# Fitting a nanobody to an AlpA family transcriptional regulator

How do you hold on to a surface that is both charged and greasy? Our target, an AlpA family transcriptional regulator from Tamilnaduibacter salinus, presents a helical face where arginines lie among tyrosine, leucine and methionine side chains. A binder has to cover the nonpolar parts without stranding a charge.

Here is the target: MLKETNTSPHDQTETFLRRHEVEKLTGLGRSTIYLWMRQGHFPRPFKIGPRAVAWKRSSIQAWMDQRGGAA

And here is the starting nanobody: QVQLVESGGGLVQSGDSLRLSCTASGRTSGIDIMGWYRQAPGKRRELVADIFRGGETFYADSVKGRFTISRDNTKDTVYLQMNSLKPEDTAVYYCNAFDEDLFKDYWGKGTQVTVSS

Predicted starting complex, target first:
Amino acid sequence: MLKETNTSPHDQTETFLRRHEVEKLTGLGRSTIYLWMRQGHFPRPFKIGPRAVAWKRSSIQAWMDQRGGAA
Amino acid sequence: QVQLVESGGGLVQSGDSLRLSCTASGRTSGIDIMGWYRQAPGKRRELVADIFRGGETFYADSVKGRFTISRDNTKDTVYLQMNSLKPEDTAVYYCNAFDEDLFKDYWGKGTQVTVSS
Repeated sequence: MLKETNTSPHDQTETFLRRHEVEKLTGLGRSTIYLWMRQGHFPRPFKIGPRAVAWKRSSIQAWMDQRGGAA
Repeated sequence: QVQLVESGGGLVQSGDSLRLSCTASGRTSGIDIMGWYRQAPGKRRELVADIFRGGETFYADSVKGRFTISRDNTKDTVYLQMNSLKPEDTAVYYCNAFDEDLFKDYWGKGTQVTVSS
């Protein structure tokens, strides 16, 4: 048996999410995202420009999967 | 490019109050979060309180109800009112500022708070 081609939708294409998109996806507010990130309990973003950061959707999805879902 | 200067530490008795202040200078326009951390001898530095530019606050459980963080955005200054101090509050208190645009933390040099029983 092949565990082959059966991937979840969140494994398909990498996208970059800005903070407001992370808020919508996770249900977390801005303050909570930053607080938990500073405490090591939430994924950290990477720089996409001199004054801009983004998260990989895969990182956010992995975090949500560990907690049992977004809601 | 941001400097933080704390003041207000000192030696007090258990049950006393102290008020810490910290003023940010330099390129402060991106500073969104200001707050206080503390480090007691032999321990890791821990969050005490944070305050966002819009006024939202967070407190460590060990200080809730006793400490109040506030902020004067016109002076780029954050305050920590510490009431009902306990010997367990003895630590060096560090001012912190977080620049959301640069994704960078700045730290003050710290101010000693010592609470004798």

Every structure and every outcome you will see is a computed prediction, with no measurement behind it. Numbering runs sequentially along each chain, not by an antibody scheme.

At the outset, the binder's Asp32 and Glu100 pair with target Arg30, and its Asp50 and Asp105 with target Arg38. Its Ile33, Phe52, Phe58 and Phe103 supply nonpolar contact. Mutations are always in the nanobody, and each mutant is compared with the working design, the best one so far.

## Aspartate 105 to arginine

Our calculations indicate that changing aspartate 105 to arginine disfavors complex formation. This CDR3 aspartate forms a salt bridge with target Arg38, and the mutant cannot be placed on the target with confidence. The likely reason is that an attraction has become a repulsion. We keep the starting design.

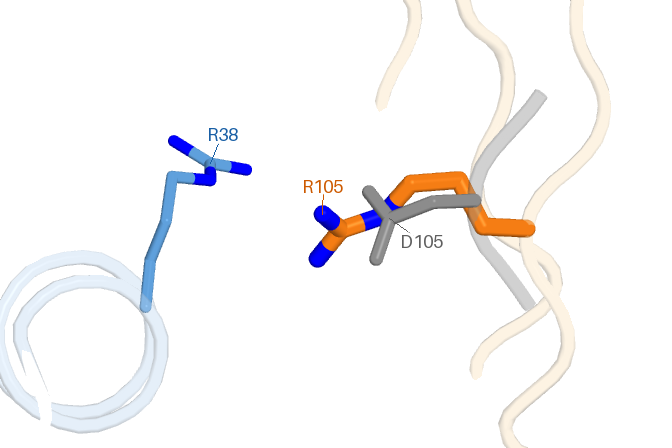
Aspartate 105 to arginine beside target Arg38, with the old side chain in gray, the new one in orange and target residues in blue. Dashes in these pictures mark polar contacts in a single prediction; the discussion ignores those that don't recur across predictions.

## Phenylalanine 52 to lysine, phenylalanine 103 to proline

For phenylalanine 52 to lysine with phenylalanine 103 to proline, we compute weaker binding. Phe52, in CDR2, lies against target Ser31 and Tyr34, while Phe103, in CDR3, covers target Met37, Pro45 and Val53. The mutant has no reliable pose. Lysine brings positive charge to an arginine-rich face, and proline removes a broad ring and constrains the loop. Either could be responsible, and we take neither forward.

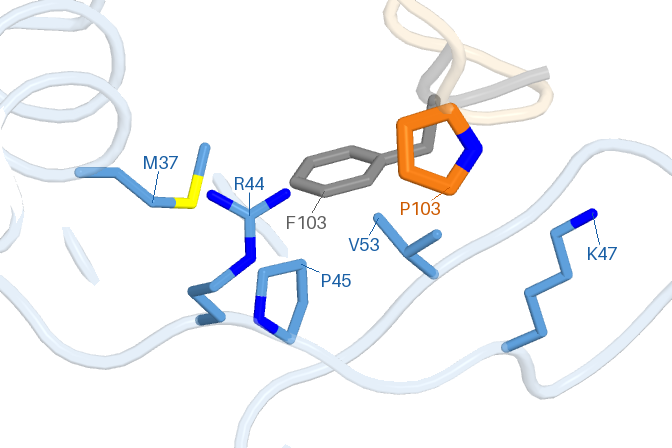
Phenylalanine 103 to proline, with the mutant laid onto the earlier design's pose, near target Met37, Pro45 and Val53.

## Phenylalanine 58 to tryptophan, leucine 102 to tryptophan

With phenylalanine 58 to tryptophan and leucine 102 to tryptophan, the predicted grip tightens. In CDR2, Trp58 keeps the old contact with target Leu35 and extends to Gln39. In CDR3, Leu102 only grazes target Lys47, Pro50 and Arg51, whereas Trp102 rests against Pro50 and Arg51 and makes a backbone hydrogen bond with Lys47. The binder's framework Tyr37 also gains a hydrogen bond to the backbone of target Arg38.

The larger rings seem to reach surface that the smaller side chains miss, though we cannot divide the credit. This becomes the working design.

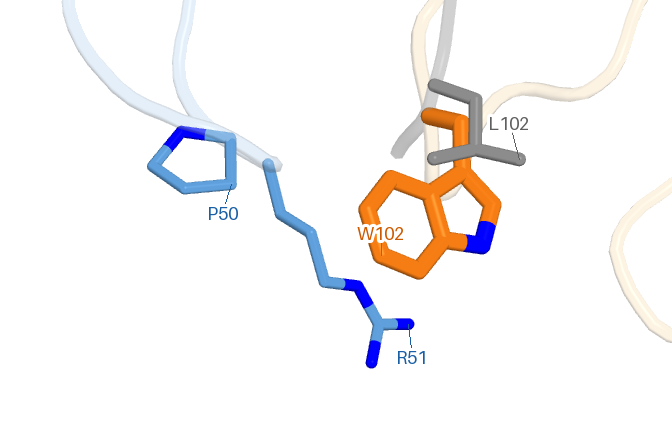
Leucine 102 to tryptophan beside target Pro50 and Arg51.

## Aspartate 32 to proline, glutamate 100 to leucine

Set aspartate 32 to proline plus glutamate 100 to leucine against the working design, and predicted binding is far weaker. Asp32, in CDR1, pairs with target Arg30. Glu100, in CDR3, pairs with both Arg19 and Arg30 and hydrogen bonds to Tyr34. Neither replacement can do any of that, and no dependable pose emerges. Stripping Arg30 of its acidic partners is a plausible cause. Both acids stay.

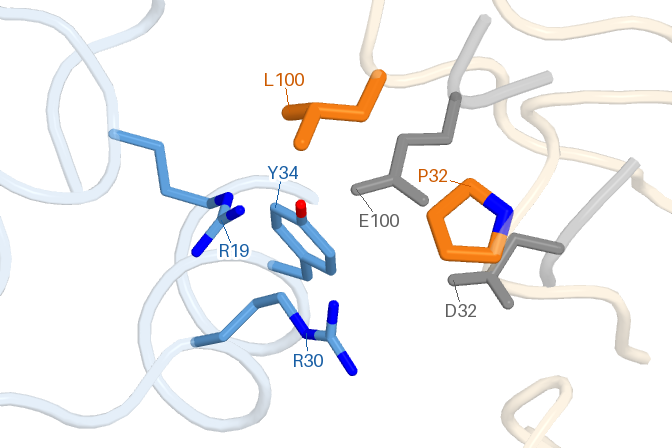
Aspartate 32 to proline and glutamate 100 to leucine, with target Arg19, Arg30 and Tyr34.

## Tryptophan 58 to phenylalanine, glutamate 100 to lysine

The mutant combining tryptophan 58 to phenylalanine and glutamate 100 to lysine is predicted to underperform the working design. Its placement is uncertain, so we have no new contacts to read. Position 58 returns to the smaller ring, which earlier did not reach target Gln39, and position 100 now carries a positive charge where an acid met target Arg19 and Arg30. The charge reversal is the natural suspect, but it is not tested alone. We drop the pair.

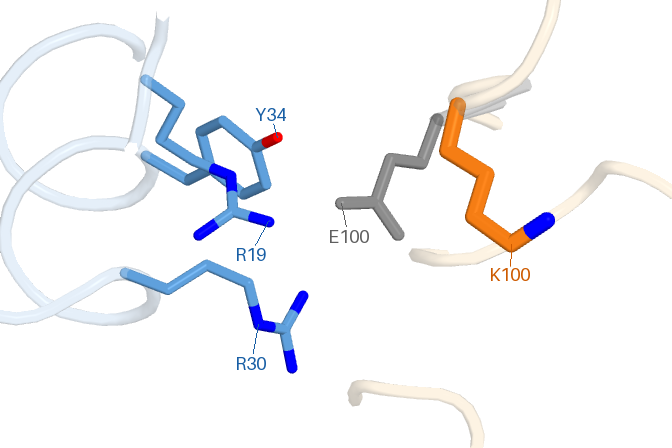
Glutamate 100 to lysine, with target Arg19, Arg30 and Tyr34.

## Phenylalanine 98 to threonine, phenylalanine 103 to leucine

The calculations indicate that phenylalanine 98 to threonine with phenylalanine 103 to leucine strongly disfavors the complex. In the working design both CDR3 rings touch target Tyr34, and Phe103 also covers Met37, Pro45 and Val53. The mutant finds no convincing pose. Leucine is still hydrophobic, but neither it nor threonine offers a broad, flat face, which may be what this patch needs. The working design stands.

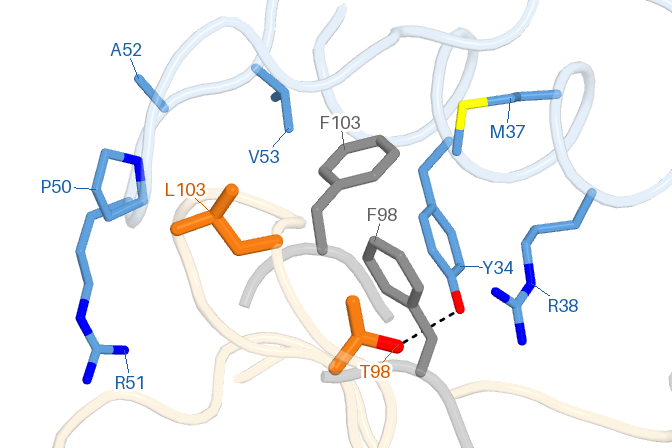
Phenylalanine 98 to threonine and phenylalanine 103 to leucine, with target residues including Tyr34, Met37, Arg38 and Val53.

## Glutamate 100 to aspartate, phenylalanine 103 to tryptophan

For glutamate 100 to aspartate with phenylalanine 103 to tryptophan, computed binding is tighter. The shorter acid gives up target Arg19 but keeps the salt bridge to Arg30 and the hydrogen bond and packing with Tyr34. Trp103 retains the phenylalanine's contacts and adds target Trp55. Elsewhere, binder Tyr37 loses its hydrogen bond to the Arg38 backbone, and binder Asp105 loses a salt bridge to target Arg44.

Notice that the prediction improves despite these polar losses. Fuller coverage of the hydrophobic patch may compensate, and the Arg19 bridge appears dispensable. Both mutations go forward.

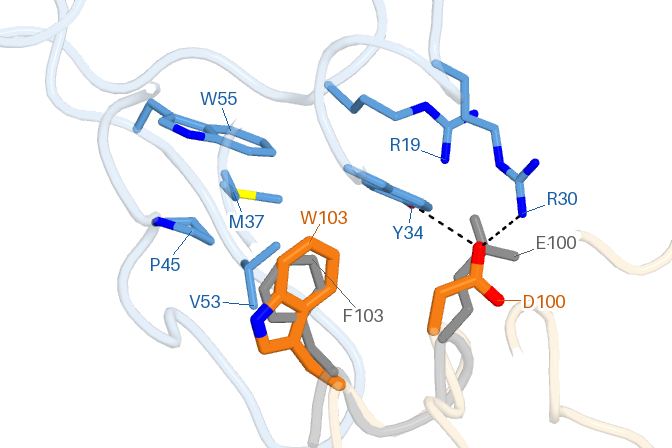
Glutamate 100 to aspartate and phenylalanine 103 to tryptophan, with target residues including Arg19, Arg30, Tyr34 and Trp55.

## Phenylalanine 52 to valine, threonine 57 to isoleucine

With phenylalanine 52 to valine and threonine 57 to isoleucine, both in CDR2, the modelled grip tightens. Val52 keeps contact with target Ser31 and trades Tyr34 for Leu35. Position 57 has no lasting contact with the target before or after.

The neighbors shift too. Binder Asp50 and Glu56 now lean on target Leu35, and framework Leu47 meets target Arg38, while Glu56 loses its hydrogen bond to Ser31 and Trp58 leaves Leu35. Perhaps the smaller valine lets the loop settle differently against the helix, although Ile57 could contribute indirectly. We adopt both.

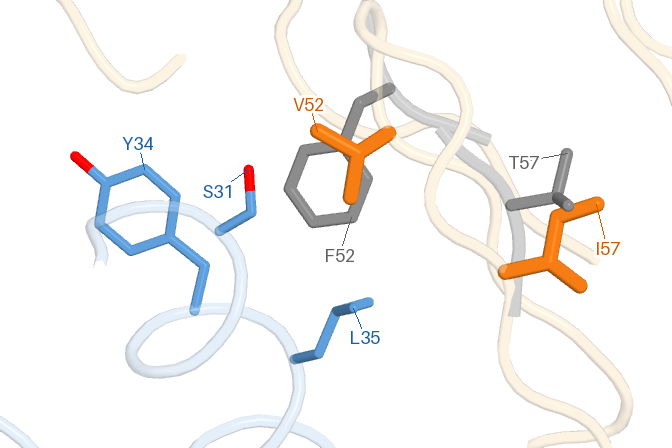
Phenylalanine 52 to valine and threonine 57 to isoleucine, with target Ser31, Tyr34 and Leu35.

## Aspartate 32 to glutamate

Aspartate 32 to glutamate, compared with the working design, comes out stronger in predicted binding. Both acids form a salt bridge with target Arg30 and touch Tyr34, but glutamate also lies along the arginine. Binder Asp50 gains packing against target Arg38 as well. Here a single mutation earns the credit, probably because the extra methylene adds contact while preserving the charge pair. Glu32 joins the working design.

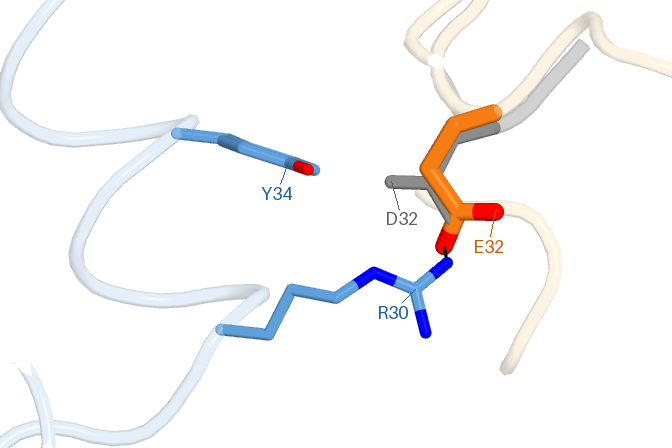
Aspartate 32 to glutamate, with target Arg30 and Tyr34.

## Glutamate 32 to asparagine, aspartate 105 to asparagine

The mutant with glutamate 32 to asparagine and aspartate 105 to asparagine is predicted to fall far short of the working design. Asn32 loses target Arg30 and merely brushes Ser31 and Tyr34. Asn105 still reaches target Arg38, but through a hydrogen bond in place of a salt bridge. Binder Asp100 also loses its hydrogen bond to Tyr34, and Trp102 slips off target Pro50. Taken together, this suggests that polarity alone is a poor substitute for charge, and we keep the acids.

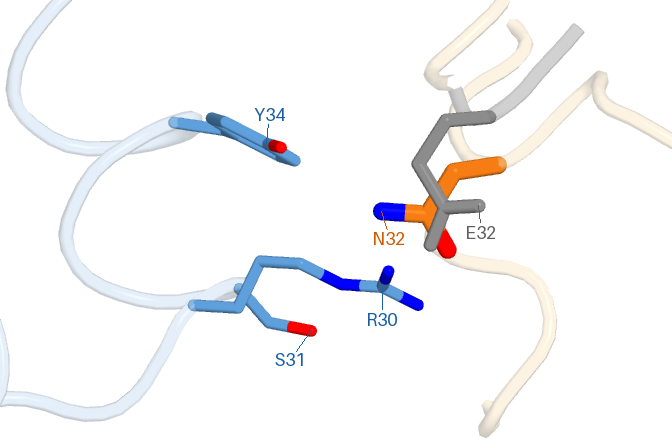
Glutamate 32 to asparagine, with target Arg30, Ser31 and Tyr34.

## Aspartate 50 to tyrosine

Our calculations indicate that aspartate 50 to tyrosine heavily disfavors complex formation. This CDR2 aspartate forms a salt bridge with target Arg38 and sits against both it and Leu35. Tyrosine keeps the Leu35 contact and hydrogen bonds to its backbone, but gives up Arg38. Binder Ile33 and Asn96 lose their hold on that arginine too.

There are gains, with binder Trp58 touching Leu35 and Phe98 touching Arg38, yet they apparently cannot make up for the disrupted network around the arginine. Asp50 stays.

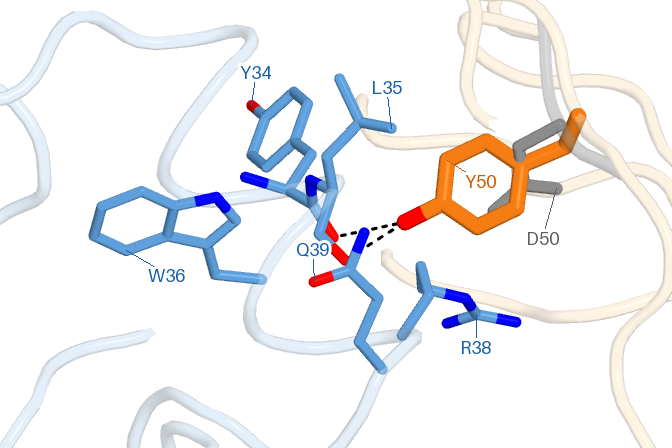
Aspartate 50 to tyrosine, with target residues including Leu35, Arg38 and Gln39.

## Tryptophan 102 to glutamate, tryptophan 103 to phenylalanine

For tryptophan 102 to glutamate with tryptophan 103 to phenylalanine, the computed result is weaker binding. You might expect an acid to suit target Lys47 and Arg51, but Glu102 makes no persistent contact, losing the backbone hydrogen bond and the packing against Pro50 and Arg51. Phe103 keeps the rest of its patch but no longer reaches target Trp55. Lost surface at either position could explain the result, so we retain both tryptophans.

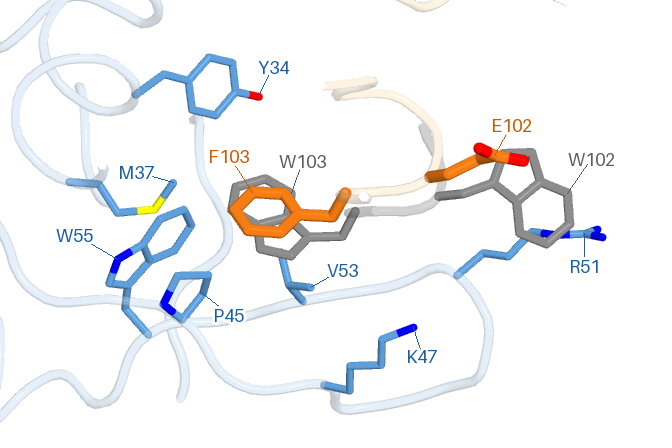
Tryptophan 102 to glutamate and tryptophan 103 to phenylalanine, with target residues including Lys47, Arg51, Val53 and Trp55.

## Phenylalanine 98 to histidine

With phenylalanine 98 to histidine, the predicted grip loosens sharply. Phe98 lies against target Tyr34, whereas histidine leaves it and only skims Arg38. The smaller, more polar ring seems a poor partner for the tyrosine. With nothing else mutated, we see how much can rest on one modest-looking contact. We keep Phe98.

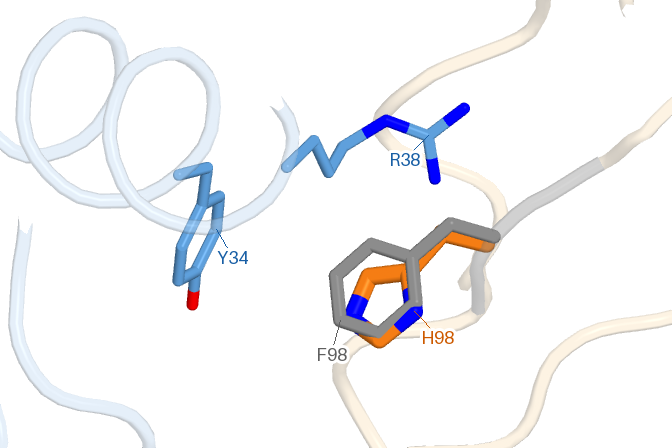
Phenylalanine 98 to histidine, with target Tyr34 and Arg38.

## Glutamate 32 to tyrosine, phenylalanine 98 to tyrosine

Put glutamate 32 to tyrosine plus phenylalanine 98 to tyrosine beside the working design, and modelled binding is weaker. Tyr32 touches target Arg30, Ser31 and Tyr34 but cannot form the salt bridge, and Tyr98 preserves the contact with Tyr34. Binder Glu56 regains its hydrogen bond to Ser31, while Trp103 loses target Met37. The missing charge at 32 is a reasonable explanation, although the new hydroxyl at 98 may also matter. Neither mutation is kept.

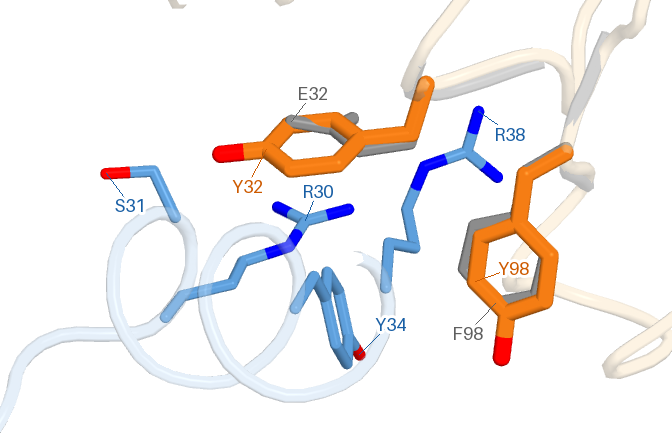
Glutamate 32 to tyrosine and phenylalanine 98 to tyrosine, with target Arg30, Ser31, Tyr34 and Arg38.

## Glutamate 56 to methionine

The glutamate 56 to methionine mutant roughly matches the working design in predicted binding. Glu56, in CDR2, rests on target Leu35 without forming a salt bridge, and methionine does the same while also touching Ser31. This acid's charge seems to matter little, and the added contact brings no clear benefit. We stay with glutamate.

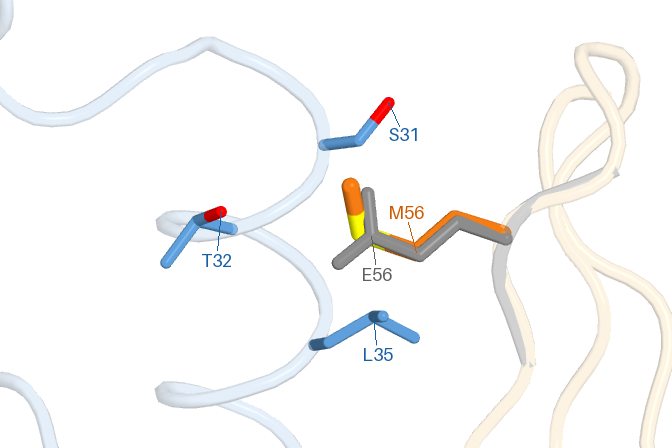
Glutamate 56 to methionine, with target Ser31, Thr32 and Leu35.

## Isoleucine 33 to arginine, tryptophan 58 to serine

Our calculations indicate that isoleucine 33 to arginine with tryptophan 58 to serine greatly disfavors the complex. Ile33, in CDR1, nestles against target Tyr34 and Arg38, and Trp58 by now both contacts target Gln39 and hydrogen bonds to it. The mutant yields no trustworthy pose. Arginine would put like charge beside Arg38, and serine is probably too short to reach Gln39, but we cannot separate the effects. Both are set aside.

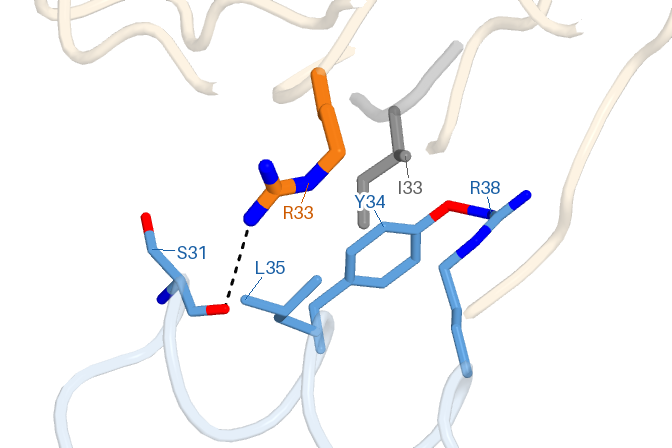
Isoleucine 33 to arginine, with target Ser31, Tyr34, Leu35 and Arg38.

## What this target asks of a binder

The best design overall is the one we reach with aspartate 32 to glutamate: QVQLVESGGGLVQSGDSLRLSCTASGRTSGIEIMGWYRQAPGKRRELVADIVRGGEIWYADSVKGRFTISRDNTKDTVYLQMNSLKPEDTAVYYCNAFDDDWWKDYWGKGTQVTVSS

It differs from the start by Glu32, Val52, Ile57, Trp58, Asp100, Trp102 and Trp103. It is predicted to bind far better than the starting nanobody, and its modelled interface is a confident one.

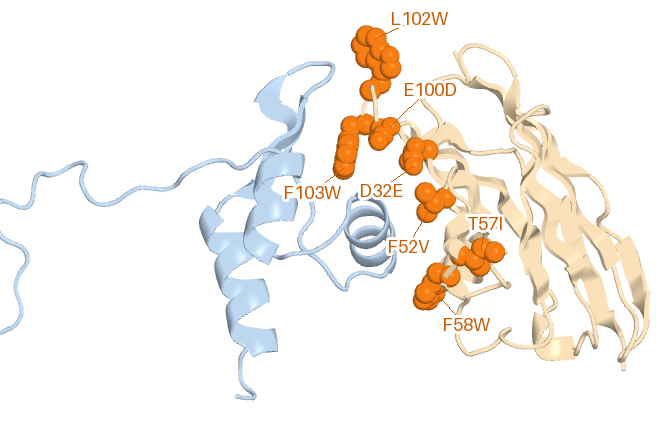
The whole final complex, with the target in pale blue, the binder in pale orange and the side chains that differ from the start as orange spheres.

The predictions favor acids placed precisely against two target arginines. Arg30 takes binder Glu32 and Asp100, and Arg38 takes Asp50 and Asp105, supported by Asn96, Ile33 and Leu47.

Around those charges, they favor well-fitted nonpolar side chains. Binder Phe98 meets target Tyr34, Trp103 covers the patch extending to Trp55, Trp102 lies against Pro50 and Arg51, and Trp58 reaches Gln39. Beside target Leu35, a compact valine serves at binder position 52, and position 56 accepts glutamate or methionine. Many of these choices arrive in pairs, so their individual worth is less certain.

Finally, the predictions argue against bringing positive charge near those arginines, neutralizing their acidic partners, or trading the CDR3 aromatic rings for smaller or more polar side chains. A nearby positive charge is not reason enough to add an acid: the favored acids are those that actually reach their arginine.